The target is a YbjN domain-containing protein from Aureispira, possibly a single domain of the full protein. The site is a mostly helical surface where hydrophobic side chains lie among polar and charged ones. The binder is a 73-residue miniprotein that meets it with strands and loops.

Target sequence: MLNLKKYYSTVEQAIIKIGLDPTKFRGEQEGEWTLHRGEYTIWIDVWNDPVEKVAYLQVVAPVIEIPEESQAVLFRDLLQINLQLCGIAFSVHGEKVVLKGTRVAEGLDVEEAHAMIMLISKYVSNFSPILLKRYFNSGEPGIPPK

Starting binder: RPRFPPIYLDDELPDNVEAFLARLEANGFYIPFVLGADDVYLIMAEDKDGDENFFLVDEDGNLLRQDGDFQFQ

Computed backbone of the complex, before any changes:
Amino acid sequence: MLNLKKYYSTVEQAIIKIGLDPTKFRGEQEGEWTLHRGEYTIWIDVWNDPVEKVAYLQVVAPVIEIPEESQAVLFRDLLQINLQLCGIAFSVHGEKVVLKGTRVAEGLDVEEAHAMIMLISKYVSNFSPILLKRYFNSGEPGIPPK
Amino acid sequence: RPRFPPIYLDDELPDNVEAFLARLEANGFYIPFVLGADDVYLIMAEDKDGDENFFLVDEDGNLLRQDGDFQFQ
Repeated sequence: MLNLKKYYSTVEQAIIKIGLDPTKFRGEQEGEWTLHRGEYTIWIDVWNDPVEKVAYLQVVAPVIEIPEESQAVLFRDLLQINLQLCGIAFSVHGEKVVLKGTRVAEGLDVEEAHAMIMLISKYVSNFSPILLKRYFNSGEPGIPPK
Repeated sequence: RPRFPPIYLDDELPDNVEAFLARLEANGFYIPFVLGADDVYLIMAEDKDGDENFFLVDEDGNLLRQDGDFQFQ
């Protein structure tokens, strides 16, 4: 049986390193956190696979709504960009394009958890505005709100 | 060695954007991709240490935003 409390502590120390109080961002269940970085949301999850007896850390950030048109072009482009990303990839979740990174939690230290959160934050903040501008109608603002 | 060939999602880039890329390469960056939208271009570039930087430039090569620690000389 895996003890997830050490991984929760590791994640919360990473949130502290970002400069946030982790008690303010805990989700409804243990192993869930929701951070807000500017206008962007980052979901952090730690869970155990009881069959494989492996714990995971996952970070997910919504990027854009899936547009009604040009989906095939968008998805092909996202798959090409995925080839160049480090440990994080575009995926579809419901009606949204998300960025998602998942790793085995064993051996996770604070610096690694911090780096994952900072990397997905960097990716979403850089990709979201230009993807909006590229795949939604010309003339619409692609610049994120303040 | 490079991980994968660079991916330029647009067939043609403005001359001043290409000049910006050349300046990055002269400073030791590897540029895995460039993504354009109308009059702006997002450039992801890895420095010598493997740290990822983002540069947003306009079609004239002016830097609009940078996310990373690199400072041009």

All structures and binding effects described here are computed, not measured. Each step makes replacements in the template, the best binder so far.

What does I7T/M44L do to the starting binder? Its loop residue I7 rests against the target's Q80 and Q84, and its strand residue M44 against Q84 and L85.

Prediction: The rank is essentially unchanged. T7 hydrogen bonds to Q84 and the Q80 backbone, while L44 only grazes L85. Polar gains may offset lost packing, and the template stays.

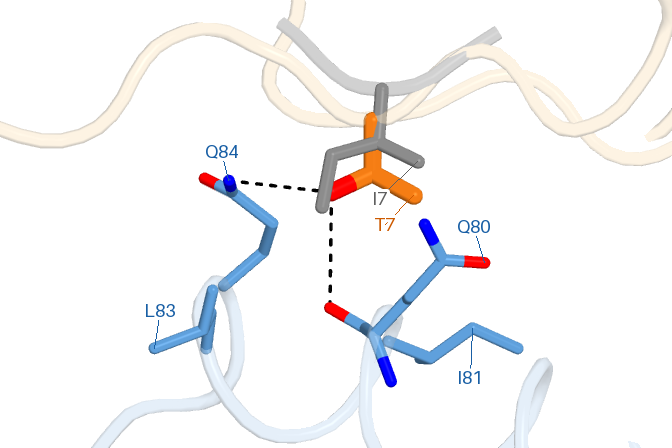
I7T near the target's Q80 and Q84, with the old side chain gray, the new one orange and target residues blue. Here and below, any dashes link polar atoms that lie close in one sampled model; the text counts only contacts that most of the models share.

How does A37F/E52Q fare? The binder's A37 sits against the target's I130, K133 and R134. Its E52 hydrogen bonds to Y123 and, through the backbone, to K122.

Prediction: The variant ranks far lower and is dropped. Q52 keeps those bonds and adds one to the Q84 backbone, but F37 loses I130, and the binder's D38 loses its salt bridge to K133. A ring may be too bulky at position 37, though neither replacement is tested alone.

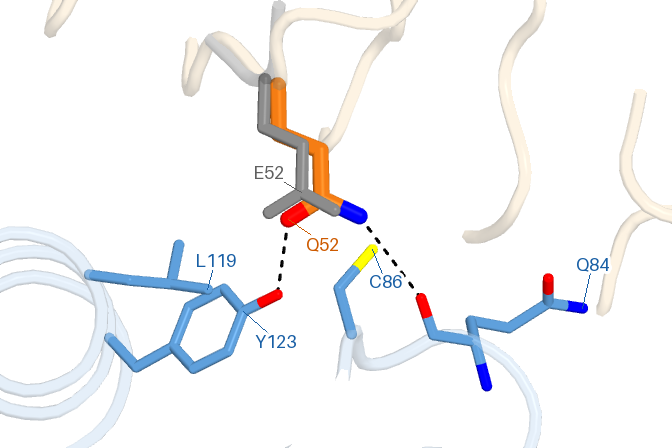
E52Q with the target's Q84, L119 and Y123.

What about L9F/D38E, both in loops? The binder's L9 lies against the target's D77, Q80 and I81, with a backbone hydrogen bond to R134. Its D38 pairs with K133.

Prediction: The effect is positive, and this becomes the template. Both new residues keep the old partners. Elsewhere, the binder's R1 gains a hydrogen bond to the Q84 backbone and its L35 loses I130. Larger side chains might fit more snugly, but the contacts do not explain the gain.

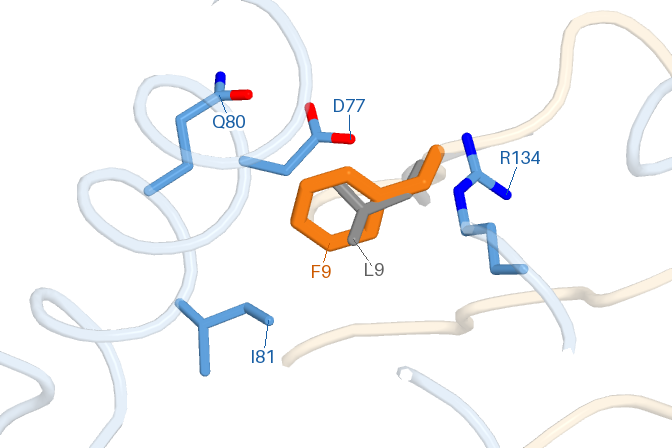
L9F with the target's D77, Q80, I81 and R134.

Where does D39L/F54Y rank? The binder's D39 makes a salt bridge to the target's K133, while its F54 nestles among K122, Y123, N126 and F127.

Prediction: Far lower, so the template stays. The variant cannot be placed reliably on the target, leaving its contacts unknown. Removing a charge partner for K133 could be costly, as could pushing a hydroxyl into a snug aromatic site.

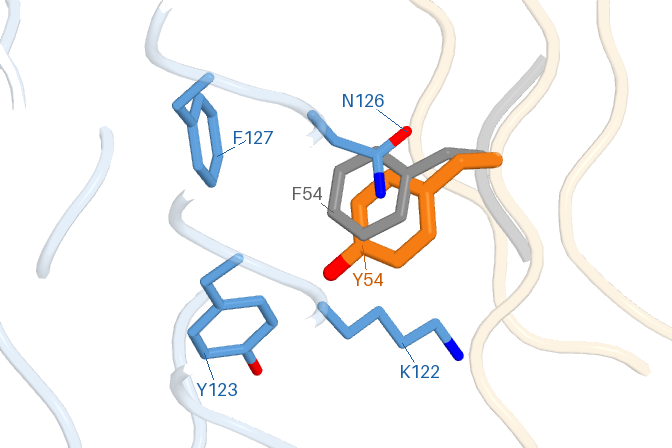
F54Y near the target's K122, Y123, N126 and F127, with the variant laid onto the earlier design's pose.

What happens with D10M/L35Q? Both binder residues meet the target's R134, D10 through a salt bridge and L35 through packing.

Prediction: The effect is strongly negative, and the pair is discarded. M10 finds no stable partner, while Q35 touches I130 and R134. The binder also loses the D39 bridge to K133 and the contact between F33 and Q84. Lost charge pairing is a plausible cause, as is a polar amide beside hydrophobic I130.

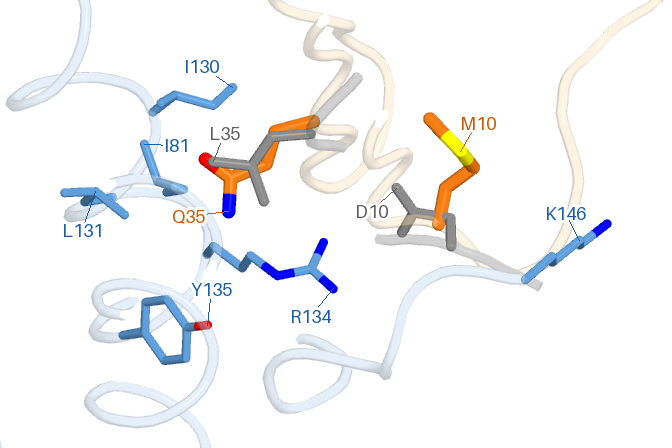
D10M and L35Q with the target's I130, R134 and Y135.

How does P32N/E52P, on two strands, compare? The binder's P32 leans on the target's Q84, and its E52 bonds to K122 and Y123.

Prediction: It ranks higher and takes over as the template. N32 hydrogen bonds to Q84 through both side chain and backbone. P52 keeps the backbone bond to K122 but gives up Y123, and the binder's R1 and M44 leave Q84. Asparagine supplies hydrogen bond donors that proline lacks, which may suit Q84, while P52 may stiffen its strand. Their contributions cannot be separated.

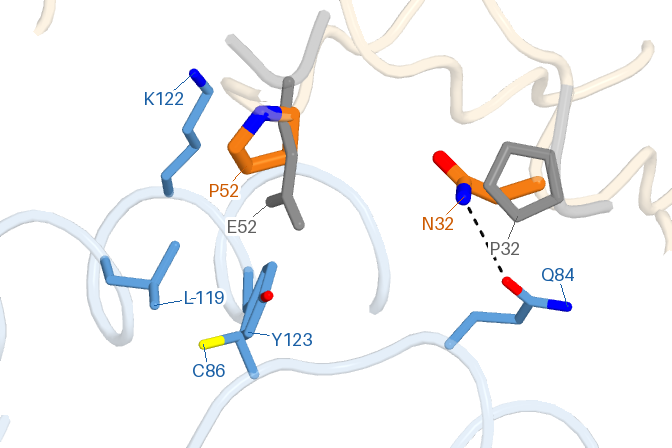
P32N and E52P with the target's Q84, K122 and Y123.

What does E38D/R65K change? The binder's E38 pairs with the target's K133, and its R65 brushes S125 and N126.

Prediction: The effect is neutral, and the template is retained. D38 keeps the salt bridge and K65 grazes S125. Either acid seems able to reach the flexible lysine.

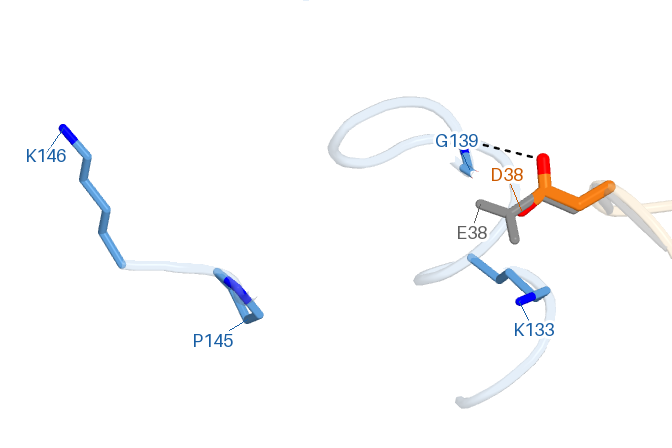
E38D beside the target's K133.

And V40E/R65K? The binder's V40, on a strand, touches the target's K133, while R65 again lies at the edge of the site.

Prediction: The variant ranks level with the template and is not adopted. E40 forms a salt bridge to K133 as E38 loses its own, and K65 skims S125. The added acid apparently just takes over an existing role.

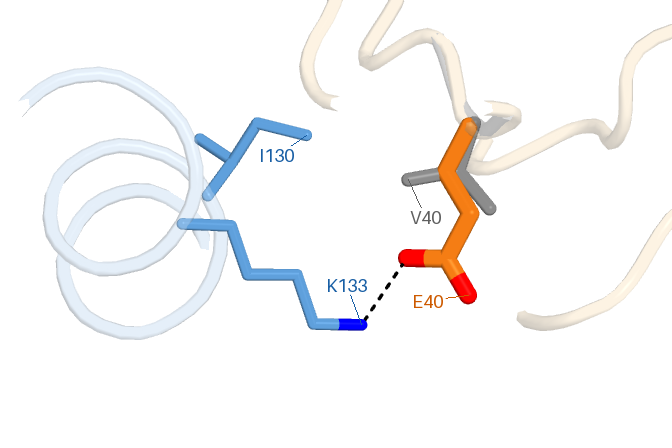
V40E with the target's I130 and K133.

What comes of E38D/F72L? E38 is paired with K133. In this template, the binder's tail residue F72 lies on a separate target patch: I18, L20, L35, H36 and I42.

Prediction: No clear change, so nothing carries forward. D38 holds the bridge, L72 has no lasting target contact, and the binder's P52 now touches Y123. The tail's hydrophobic contact seems to contribute little.

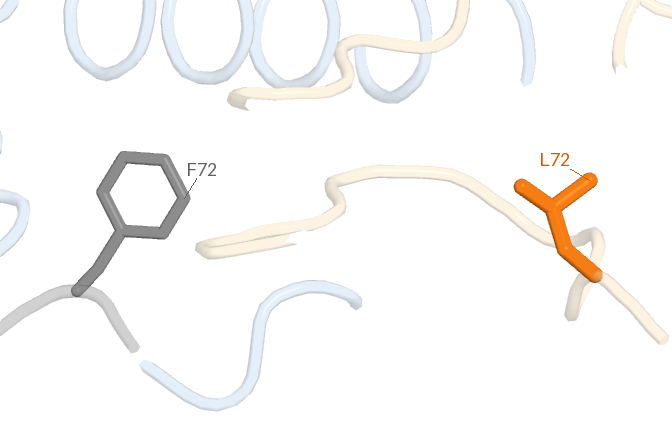
F72L, with the old binder laid onto the new pose and no target residue close enough to draw.

How about E38D/K48E? Alongside the K133 partner E38, this alters the binder's K48, a loop residue with no consistent target contact.

Prediction: The rank holds steady, and so does the template. D38 again pairs with K133, and E48 stays free of the target, probably explaining why the charge reversal is tolerated.

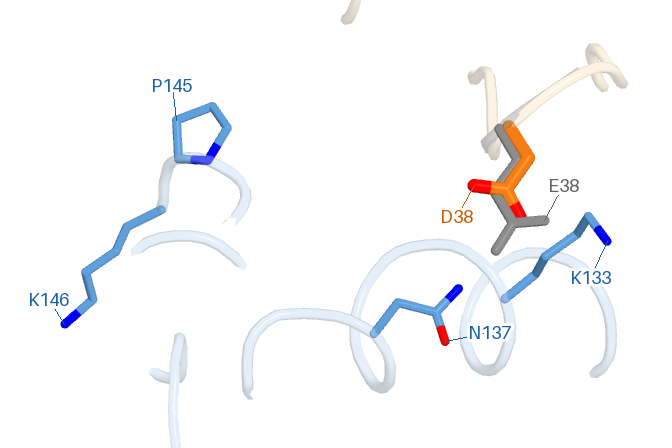
E38D with the target's K133 and N137.

What is the effect of F9L/R65Y? The binder's F9 covers the target's D77, Q80 and I81, while its R65 lightly touches S125 and N126.

Prediction: Neutral, and the template is kept. L9 preserves the contacts and the backbone bond to R134, and Y65 only brushes N126. The binder's I7 gains L83 and M44 regains Q84. Leucine and phenylalanine both appear adequate at position 9, so the earlier gain cannot simply be credited to the ring.

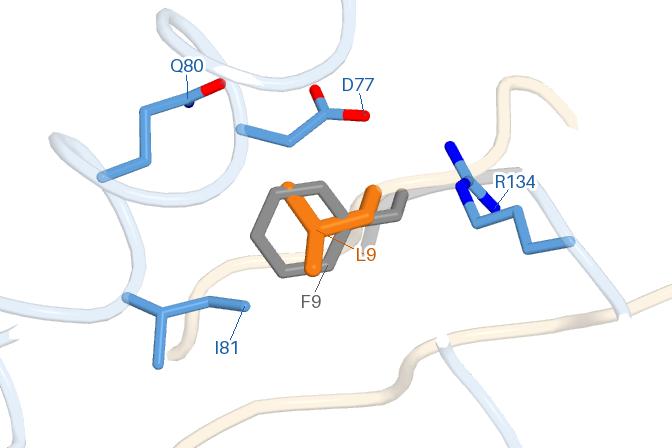
F9L among the target's D77, Q80, I81 and R134.

Where does F9W/M44F land? F9 lies against D77, Q80 and I81, and the binder's M44 now touches just the target's L85.

Prediction: It ranks much lower and is set aside. W9 hydrogen bonds to D77 but loses Q80 and the backbone bond to R134. F44 spreads across Q84, L85 and Y123, and the binder's R65 bonds to S125. However, the D10 bridge to R134 and the N32 backbone bond to Q84 disappear. Extra bulk at either position may displace these anchors.

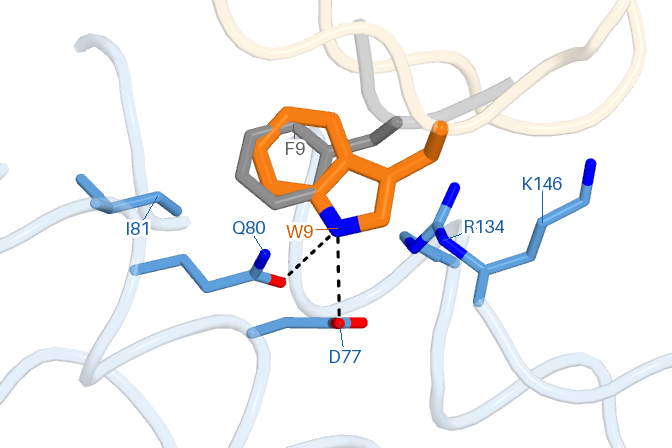
F9W with the target's D77, Q80, I81 and R134.

What follows from G36L/Y41R, both on strands? The binder's G36 makes a backbone hydrogen bond to the target's R134, and its Y41 grazes I130.

Prediction: The effect is negligible, leaving the template in place. L36 keeps the bond, which needs no particular side chain, and R41 makes no persistent contact. F9 loses its backbone bond to R134, while P52 picks up Y123.

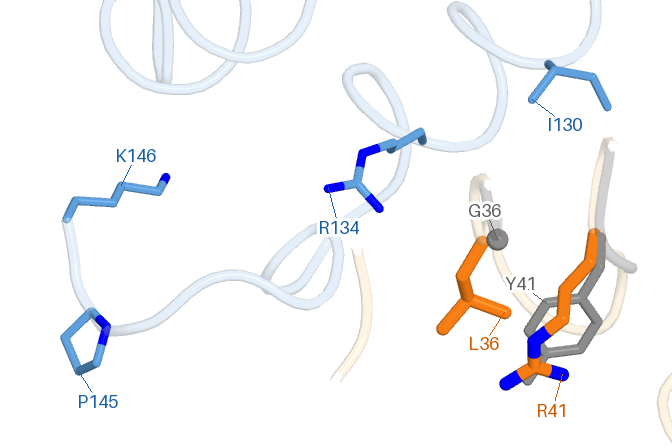
G36L and Y41R near the target's I130 and R134.

How does E59A/F72V do? The binder's loop residue E59 has no regular target partner, while F72 occupies the patch around the target's L20.

Prediction: It ranks about the same and is not kept. Neither new residue holds onto the target, again suggesting that the tail contact is dispensable.

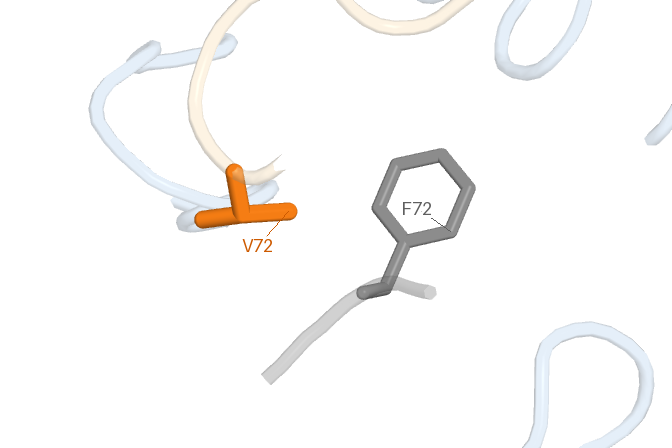
F72V, with the old binder laid onto the new pose and no target residue near enough to show.

What of A37M/E59K? The binder's A37 is tucked against the target's I130, K133 and R134, and E59 lies off the interface.

Prediction: The effect is large and negative, so the template stands. M37 keeps all three neighbors and K59 engages none, but the binder's E38 and V40 both lose K133. As with phenylalanine, a larger residue at 37 seems to disturb the adjoining loop, although the charge reversal at 59 could contribute.

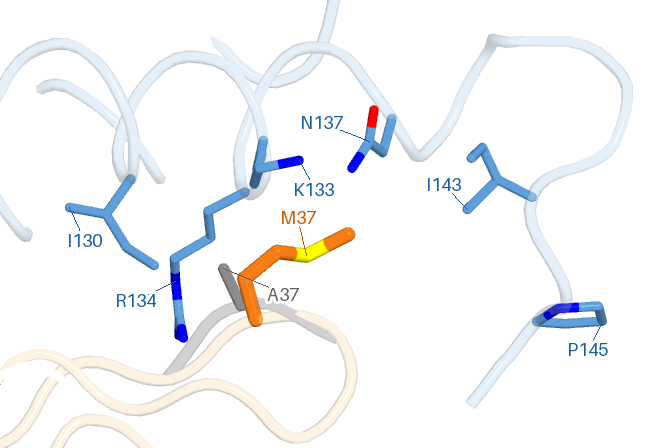
A37M with the target's I130, K133 and R134.

What does F54H/F72V bring? The binder's F54 sits among the target's K122, Y123, N126 and F127, and F72 on the patch around L20.

Prediction: The variant ranks far lower and is dropped. H54 hydrogen bonds to N126 but loses K122, while V72 touches only L20. Since F72V was tolerated alongside E59A, histidine is the likelier cause. Together with the tyrosine variant, this suggests that the site prefers a nonpolar ring.

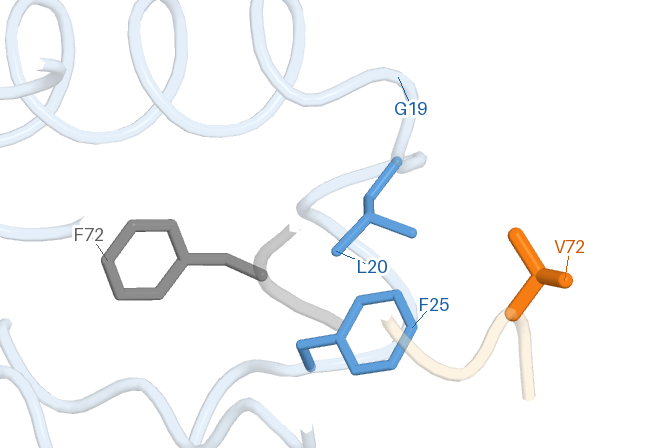
F72V near the target's L20 and F25, with the old binder laid onto the new pose.

The best design overall carries L9F/P32N/D38E/E52P. It ranks far higher than the start, and its interface is predicted with confidence.

Final binder: RPRFPPIYFDDELPDNVEAFLARLEANGFYINFVLGAEDVYLIMAEDKDGDPNFFLVDEDGNLLRQDGDFQFQ

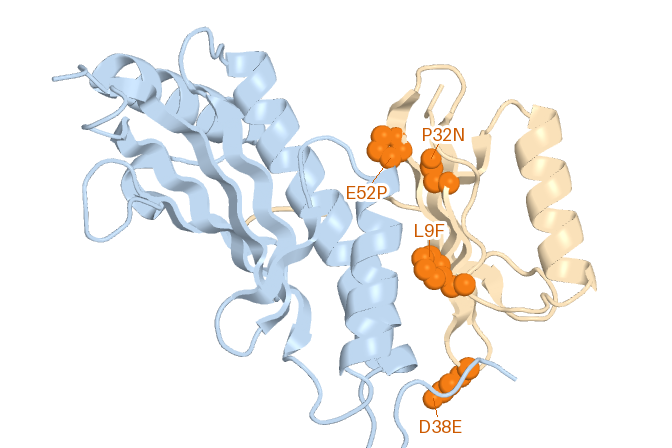
The final complex, with the target pale blue, the binder pale orange and the changed side chains as orange spheres.

For this target, the predictions favor a hydrophobic center bordered by polar anchors. The binder's F33, L42 and F54 gather around the target's F127, and phenylalanine or leucine at position 9 covers I81. Acids at binder positions 10, 38 and 39 pair with R134 and K133, with either aspartate or glutamate serving at 38. N32, favored in combination with P52, hydrogen bonds to the target's Q84.

Position 37 appears to need a small side chain. Although the evidence comes from paired replacements, the predictions also argue against polar rings at 54, removing the acids at 10 or 39, and enlarging 9 and 44 together. Position 65 and the tail residue 72 look forgiving.